Substitutions in an antibody Fv directed at the PAZ domain of rice argonaute PNH1

The target is the PAZ domain of protein argonaute PNH1 from Oryza sativa subsp. japonica. The site spans helices, strands and loops, and combines a group of aromatic side chains with several arginines and lysines.

Target sequence: PVIEFVAQILGKDVISRPLSDANRIKIKKALRGVKVEVTHRGNVRRKYRISGLTTQPTHELIFPIDDQMNMKSVVEYFKEMYGFTIQHPHLPCLQVGNQKKANYLPMEACKIVE

Starting Fv: VH: QVQLVQSGAEVKKPGSSVKVSCKASGGSINDYIFSWVRQAPGQGLEWMGWISPYAEDTNYAQKFQGRVIITADESSNTAYMELNSLKSEDTAVYYCAKVKEDKIPKIAYHDLQVFDIWGQGTMVTVSS VL: DIVLTQTPLSLPVSLGDQASISCRSSQSVLKILNYYALHWYLQKPGQSPKLLIYKASKRFSGVPDRFSGSGSGTDFTLKISRVEAEDLGVYFCSQGDEGERVTFGAGTKLELK

The predicted pose of the binder on its target:
Amino acid sequence: PVIEFVAQILGKDVISRPLSDANRIKIKKALRGVKVEVTHRGNVRRKYRISGLTTQPTHELIFPIDDQMNMKSVVEYFKEMYGFTIQHPHLPCLQVGNQKKANYLPMEACKIVE
Amino acid sequence: QVQLVQSGAEVKKPGSSVKVSCKASGGSINDYIFSWVRQAPGQGLEWMGWISPYAEDTNYAQKFQGRVIITADESSNTAYMELNSLKSEDTAVYYCAKVKEDKIPKIAYHDLQVFDIWGQGTMVTVSS
Amino acid sequence: DIVLTQTPLSLPVSLGDQASISCRSSQSVLKILNYYALHWYLQKPGQSPKLLIYKASKRFSGVPDRFSGSGSGTDFTLKISRVEAEDLGVYFCSQGDEGERVTFGAGTKLELK
Repeated sequence: PVIEFVAQILGKDVISRPLSDANRIKIKKALRGVKVEVTHRGNVRRKYRISGLTTQPTHELIFPIDDQMNMKSVVEYFKEMYGFTIQHPHLPCLQVGNQKKANYLPMEACKIVE
Repeated sequence: QVQLVQSGAEVKKPGSSVKVSCKASGGSINDYIFSWVRQAPGQGLEWMGWISPYAEDTNYAQKFQGRVIITADESSNTAYMELNSLKSEDTAVYYCAKVKEDKIPKIAYHDLQVFDIWGQGTMVTVSS
Repeated sequence: DIVLTQTPLSLPVSLGDQASISCRSSQSVLKILNYYALHWYLQKPGQSPKLLIYKASKRFSGVPDRFSGSGSGTDFTLKISRVEAEDLGVYFCSQGDEGERVTFGAGTKLELK
């Protein structure tokens, strides 16, 4: 799990708090290019390659849900769509895919592969 | 805008294989997901599978699992579909198609299989 | 697999008529936020399919406003308010995301009487 990998690098007590810029950069470098699969969609194990980390914590990430610019947070979306309660909303999301078209995935929803 | 140009028509014997190419221009294949869809003469459309070249991820329809191999080559900006152990019922036009991307940052964590750009199609005829 | 049943299979019309095509799903179509993963294509003779409507009701770029899509759950409809000669061909509905198997309806041929 990505969360366990980050905890091994930074320490369990460090990941219970918002990350410093230095720790965020350290984790970004350690995770760049790493292949992950999602764990929040039952038997669907879609794979992605990590391209970065968000500068914002997960609870601050919002996105439009329609053409009228109504907004929903990543935390709300995961709870509503998948019944998935994010336990570390203070941690950044993974950015996956090409940087120009990156998608956000909570670290808690991803498992490192290969 | 992305354009997809496929390789030419092929005539094959039963039991052989075919590999159809789909060359992209106007964008990198690593930015998109591509599907292969076939259409037998006078019939409807049948989805075969998709590839995400950047993620190195594929998914195949159960009907074709074990017979189809979908690949991509970044250096030539080309996707390929190889179908093995050909039968007469595999006679069809084979299309590659680009999955439509959202203009707003991805919000659903699902890649809906909406095909906005299609190749011109490749006729594969399997006959004795 | 989700089966999409289109009716009618053949729809003879006169130019200027309103046309209506049904797509019924064997199971509820995937709903993401406010959108259903149900899409419509037109294939003209000798051509590749072309996207018309996606997410049940959104017109693709360049598609005239005489085309509209509606529906929810298992029942979806494509309407053409005034059929023009360029609208003739075979209409397909489709459904699915990358984790669910993509399926197409059998098609509806829109043709002149």

Nothing here has been assayed: all structures and effects on binding are computed. Binder residues carry the prefix H: (heavy chain) or L: (light chain), target residues carry none, and numbering is sequential along each chain. Each round modifies the running best and is compared with it.

Round 1. Consider H:D111E in CDR-H3: relative to the starting design, predicted affinity is neither raised nor lowered. Aspartate and glutamate both form a salt bridge with Arg46, so this pairing appears to tolerate the extra methylene. H:Asp111 stays.

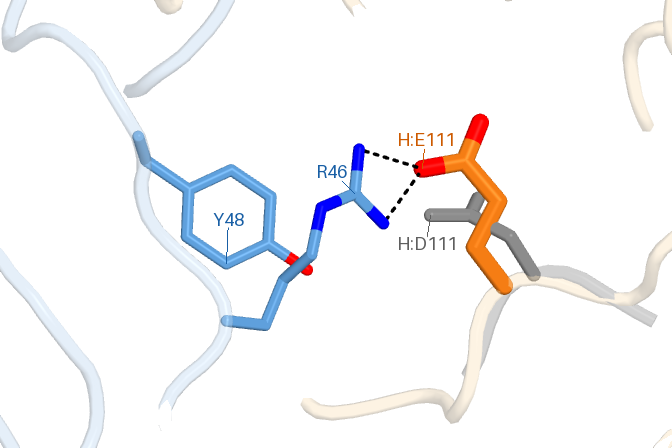
H:D111E beside target Arg46 and Tyr48, with the old side chain in gray, the new one in orange and target residues in blue. Only one of the repeated predictions is pictured each time, with dashes for its possible hydrogen bonds; the text goes by what most predictions agree on, which may be fewer bonds.

Round 2. The computed effect of H:I107L with H:A108M, both in CDR-H3, is neutral. Leucine gives up the packing of H:Ile107 against Phe63, while methionine only grazes Asn103, much as alanine grazes Tyr77. The contacts do not explain why the lost packing has no apparent cost. Neither substitution is kept.

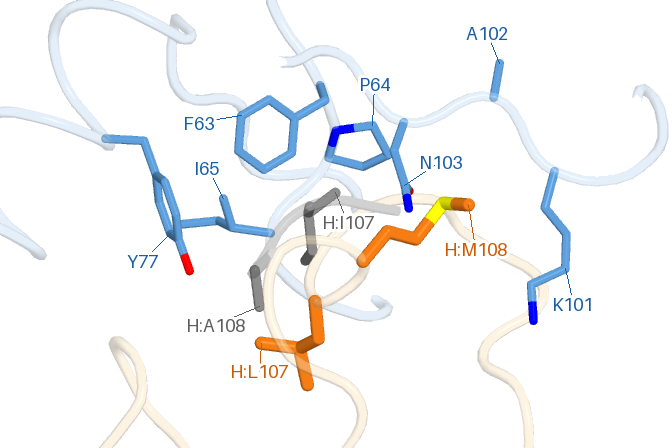
H:I107L and H:A108M, with target residues including Phe63, Tyr77 and Asn103.

Round 3. The variant with H:P105Y in CDR-H3 and L:G99N in CDR-L3 is predicted to bind the target better. Tyrosine brushes Phe63, Pro64 and Asn103, where proline has no lasting contact, and asparagine only skims Val44. Elsewhere, H:Asp31 gains packing with Asn98, H:Glu101 with Lys101 and H:Ile104 with Asp66, while L:Asp97 and L:Glu98 lose their salt bridges to Arg41. Replacing proline and glycine alters backbone freedom, so the benefit may come from resettled loops, though neither substitution can be credited alone. Both are carried forward.

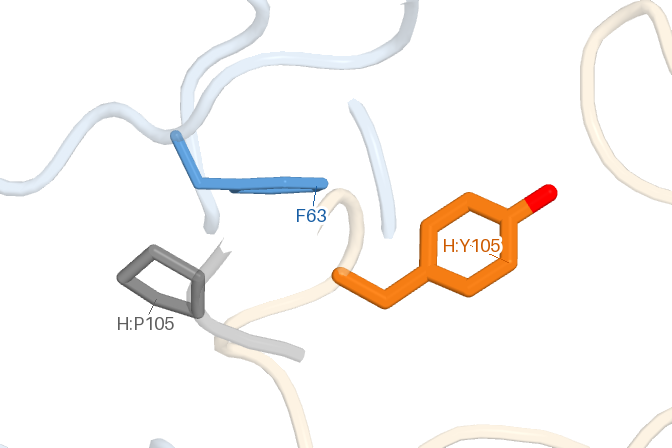
H:P105Y near target Phe63, with the old binder laid onto the new pose.

Round 4. With H:I107L alone, the modelled binder holds the target about as tightly as the running best. H:Ile107 now lies against Phe63, Val74, Tyr77, Phe78 and Tyr104, and leucine retains all of these except Phe78. This hydrophobic patch seems to accept either isomer. Isoleucine stays.

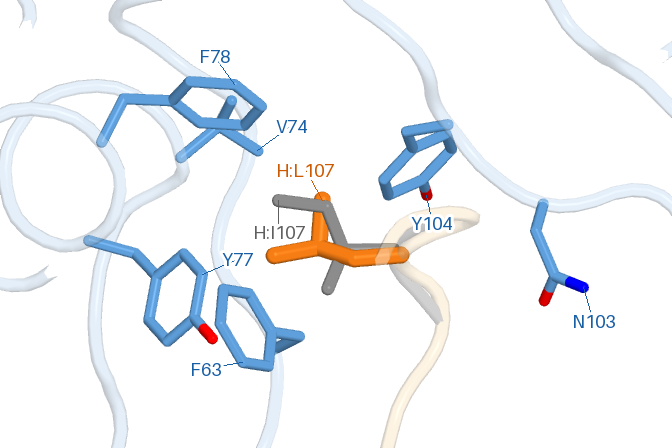
H:I107L among target Phe63, Val74, Tyr77, Phe78 and Tyr104.

Round 5. Variant H:Y54L, in CDR-H2, is predicted to be affinity-preserving. Like tyrosine, leucine rests against Arg49 and Gly97 and hydrogen-bonds to Arg49 through its own backbone. The aromatic ring therefore looks dispensable, but the running best is unchanged.

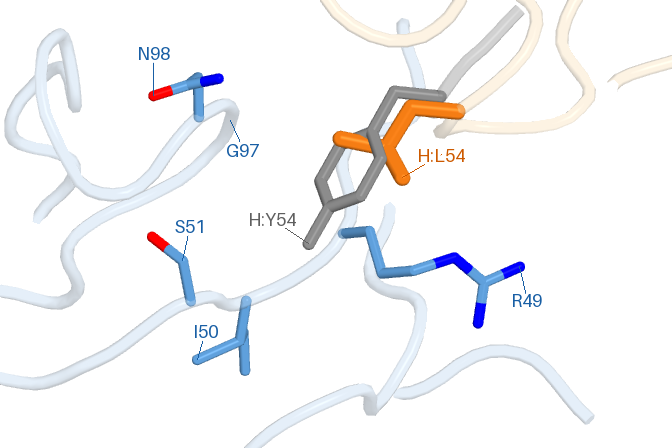
H:Y54L beside target Arg49, Gly97 and Asn98.

Round 6. For the H:I33K variant, in CDR-H1, the computed strength of binding shrinks. Isoleucine makes only glancing contact with Arg46, whereas lysine brings a positive charge close to it. Repulsion is the likely cause, and the substitution is dropped.

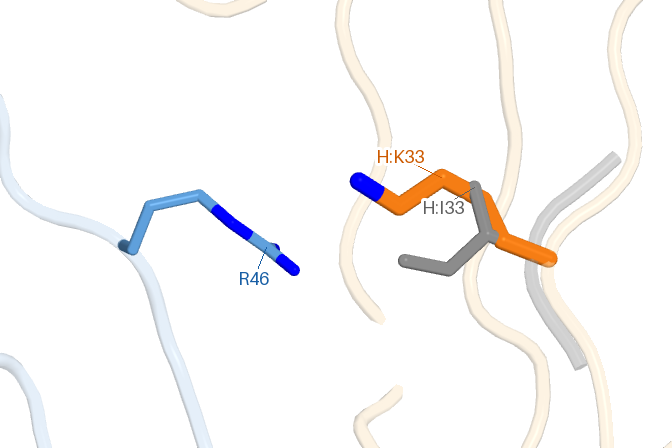
H:I33K beside target Arg46.

Round 7. Consider H:H110N in CDR-H3 with L:L33E in CDR-L1: predicted affinity is essentially unchanged. Asparagine loses the histidine's hydrogen bond to Arg41 and its packing with Arg41 and Tyr82. Glutamate preserves the leucine's packing with Ile65, Lys72 and Tyr77 and adds a salt bridge to Lys72, but sits near the like-charged Glu80. H:Asp57 also loses a salt bridge to Lys47. Gains and losses may cancel, and neither substitution is kept.

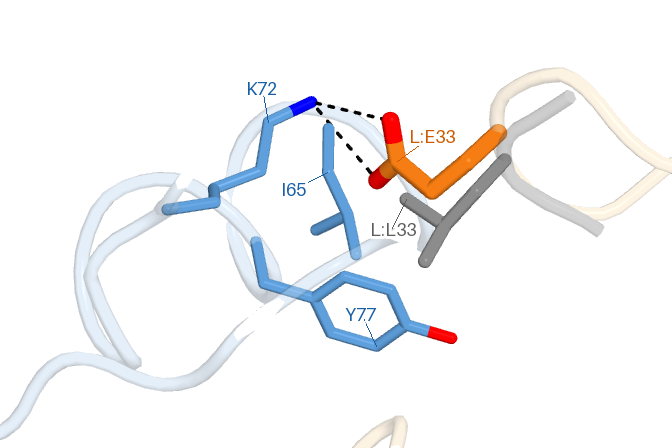
L:L33E beside target Ile65, Lys72 and Tyr77.

Round 8. The modelled effect of H:D31N in CDR-H1 with H:A108P is neutral. Proline fits against Tyr48, Asn103, Tyr104 and Leu105, a surface that alanine hardly reaches. Asparagine stays against Asn98 but lacks the aspartate's hydrogen bond. The H:Asp57–Lys47 salt bridge also goes, along with packing at Lys101 and Asp66, perhaps offsetting the proline's closer fit. The running best stands.

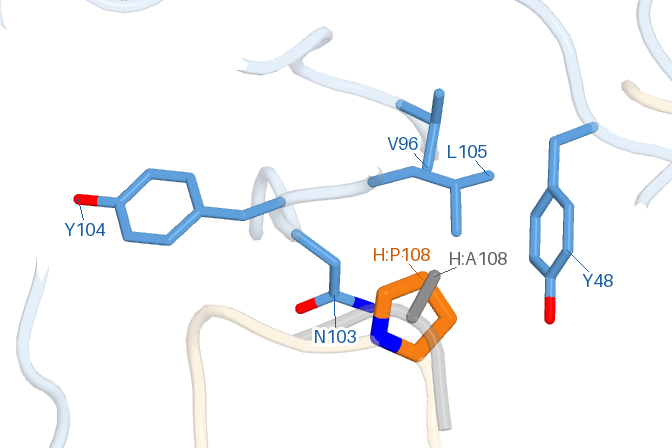
H:A108P among target Tyr48, Val96, Asn103, Tyr104 and Leu105.

Round 9. The variant with H:D57L in CDR-H2 and L:L33F is predicted to bind the target far worse. H:Asp57 forms salt bridges with Arg46 and Lys47 and a hydrogen bond to the Lys47 backbone, whereas leucine merely leans on Arg46. Nearby, H:Trp50 loses its packing with Arg46 and H:Tyr54 its backbone hydrogen bond to Arg49. Phenylalanine keeps the contacts of L:Leu33 and adds Phe63. Removing the carboxylate is thus the more plausible cause, although it is not tested alone. Both substitutions are discarded.

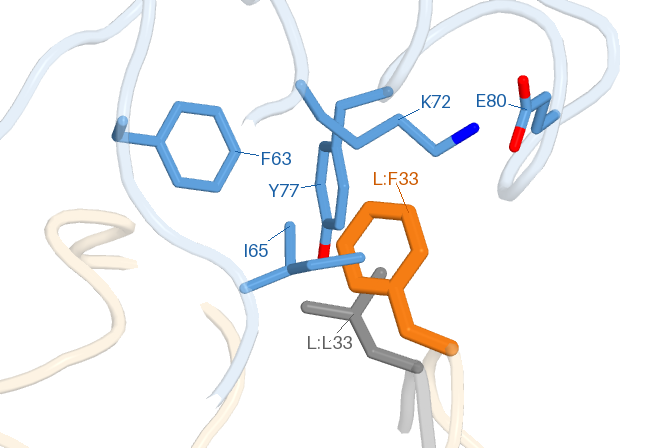
L:L33F among target Phe63, Ile65, Lys72, Tyr77 and Glu80.

Round 10. With H:Y54R and H:H110F, the binder is expected to hold the target more loosely. Arginine keeps the tyrosine's contacts but adds positive charge to a basic region. Phenylalanine retains Tyr82 and loses Arg41, and H:Asp57 loses its salt bridge to Arg46. Since round 7 tolerates losing the histidine's contacts, the added charge or the broken bridge may matter more, but the pair leaves this unresolved. Neither is kept.

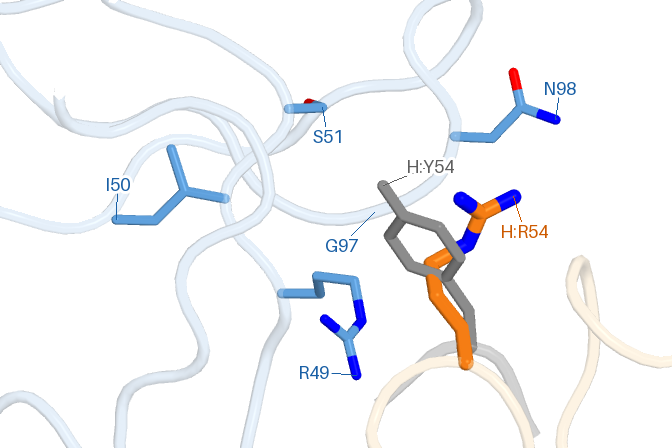
H:Y54R beside target Arg49, Gly97 and Asn98.

Round 11. Variant H:Y54F with L:L33N is computed to be affinity-lowering. Phenylalanine reproduces the tyrosine's contacts, while asparagine keeps only Tyr77 and lets go of Ile65 and Lys72. Given the neutral H:Y54L result, the lost light-chain packing is the likelier explanation. The pair is dropped.

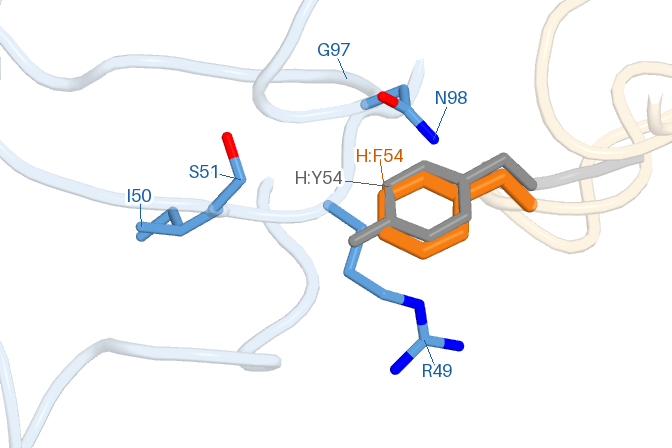
H:Y54F beside target Arg49, Gly97 and Asn98.

Round 12. For the H:Y109D variant, in CDR-H3, the predicted strength of binding grows. In the running best, H:Tyr109 makes only marginal contacts. Aspartate forms a salt bridge with Arg41, hydrogen-bonds to His40, Tyr77 and Tyr82, and packs against both tyrosines, while its backbone bonds to Tyr48. A compact carboxylate appears to suit this cluster of hydrogen-bond donors better than a bulky ring does. The gain comes despite loss of the H:Asp57–Lys47 bridge and of H:Glu101 packing with Lys101. The substitution is carried forward.

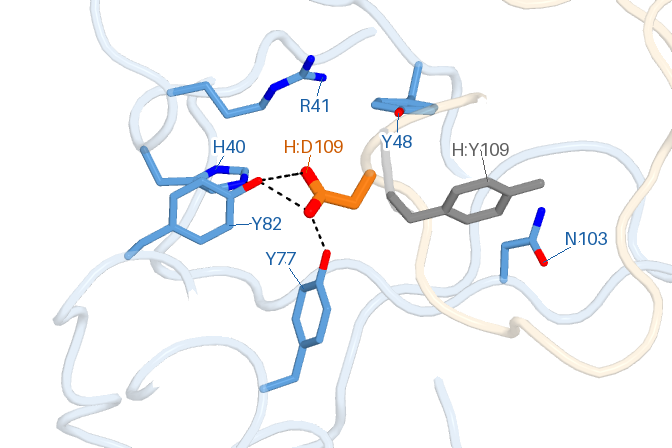
H:Y109D among target His40, Arg41, Tyr48, Tyr77 and Tyr82.

Round 13. Consider H:A55H in CDR-H2 with L:E100D in CDR-L3: relative to the running best, predicted affinity is raised. Alanine contacts only Tyr48, whereas histidine also reaches Arg49 and Val96 and hydrogen-bonds to the Arg49 backbone. Aspartate keeps the glutamate's salt bridges to Arg41 and Arg46, and H:Glu101 regains its packing with Lys101. The new contacts point to the larger, polar histidine, although its effect is not isolated. Both substitutions are carried forward.

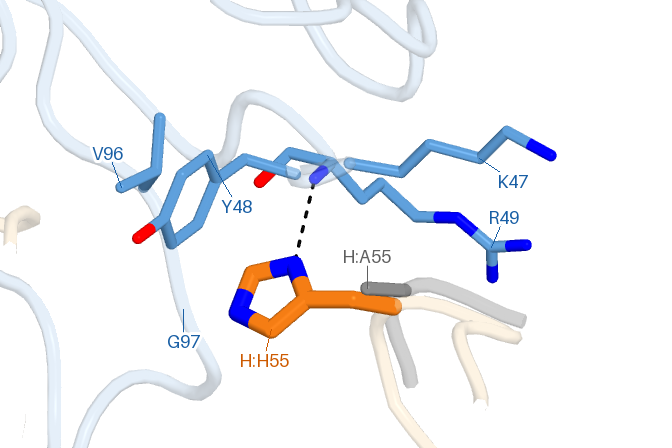
H:A55H beside target Tyr48, Arg49 and Val96.

Round 14. The computed effect of H:I104V in CDR-H3 with L:N99D is neutral. The smaller valine keeps Ile65 and trades Pro64 for Asp66. Aspartate rests against Val44 just as asparagine does, with no salt bridge for its new charge. These look like even exchanges, and neither is kept.

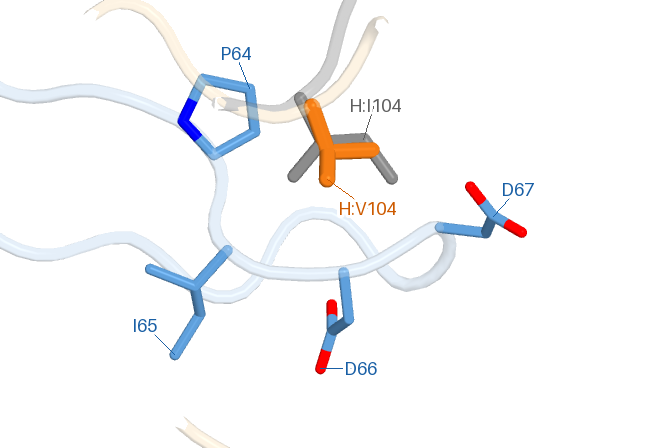
H:I104V beside target Pro64, Ile65, Asp66 and Asp67.

The best design overall is that of round 13, carrying H:A55H, H:P105Y, H:Y109D, L:G99N and L:E100D. It is predicted to bind far better than the starting design, and its interface is modelled with confidence.

Final Fv: VH: QVQLVQSGAEVKKPGSSVKVSCKASGGSINDYIFSWVRQAPGQGLEWMGWISPYHEDTNYAQKFQGRVIITADESSNTAYMELNSLKSEDTAVYYCAKVKEDKIYKIADHDLQVFDIWGQGTMVTVSS VL: DIVLTQTPLSLPVSLGDQASISCRSSQSVLKILNYYALHWYLQKPGQSPKLLIYKASKRFSGVPDRFSGSGSGTDFTLKISRVEAEDLGVYFCSQGDENDRVTFGAGTKLELK

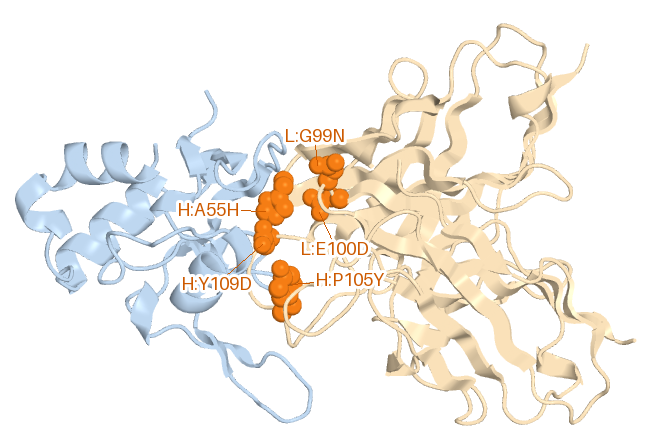
The whole final complex, with the target in pale blue, the binder in pale orange and side chains that differ from the start as orange spheres.

Against this target, the predictions favor acidic side chains facing the arginines: H:Asp109 at Arg41, H:Asp57 and either acid at H:111 at Arg46, L:Asp100 at both, and H:Glu56 at Arg49. They also favor an aliphatic residue at H:107 against Phe63 and Tyr77, a side chain at L:33 that reaches Ile65, Lys72 and Tyr77, and probably histidine at H:55. H:Tyr105 and L:Asn99 are supported only as a pair, and H:54 accepts leucine as well as tyrosine. The predictions disfavor positive charge at H:33 beside Arg46 and, less certainly because the evidence comes from paired substitutions, arginine at H:54, a short polar residue at L:33 and a hydrophobic replacement for H:Asp57.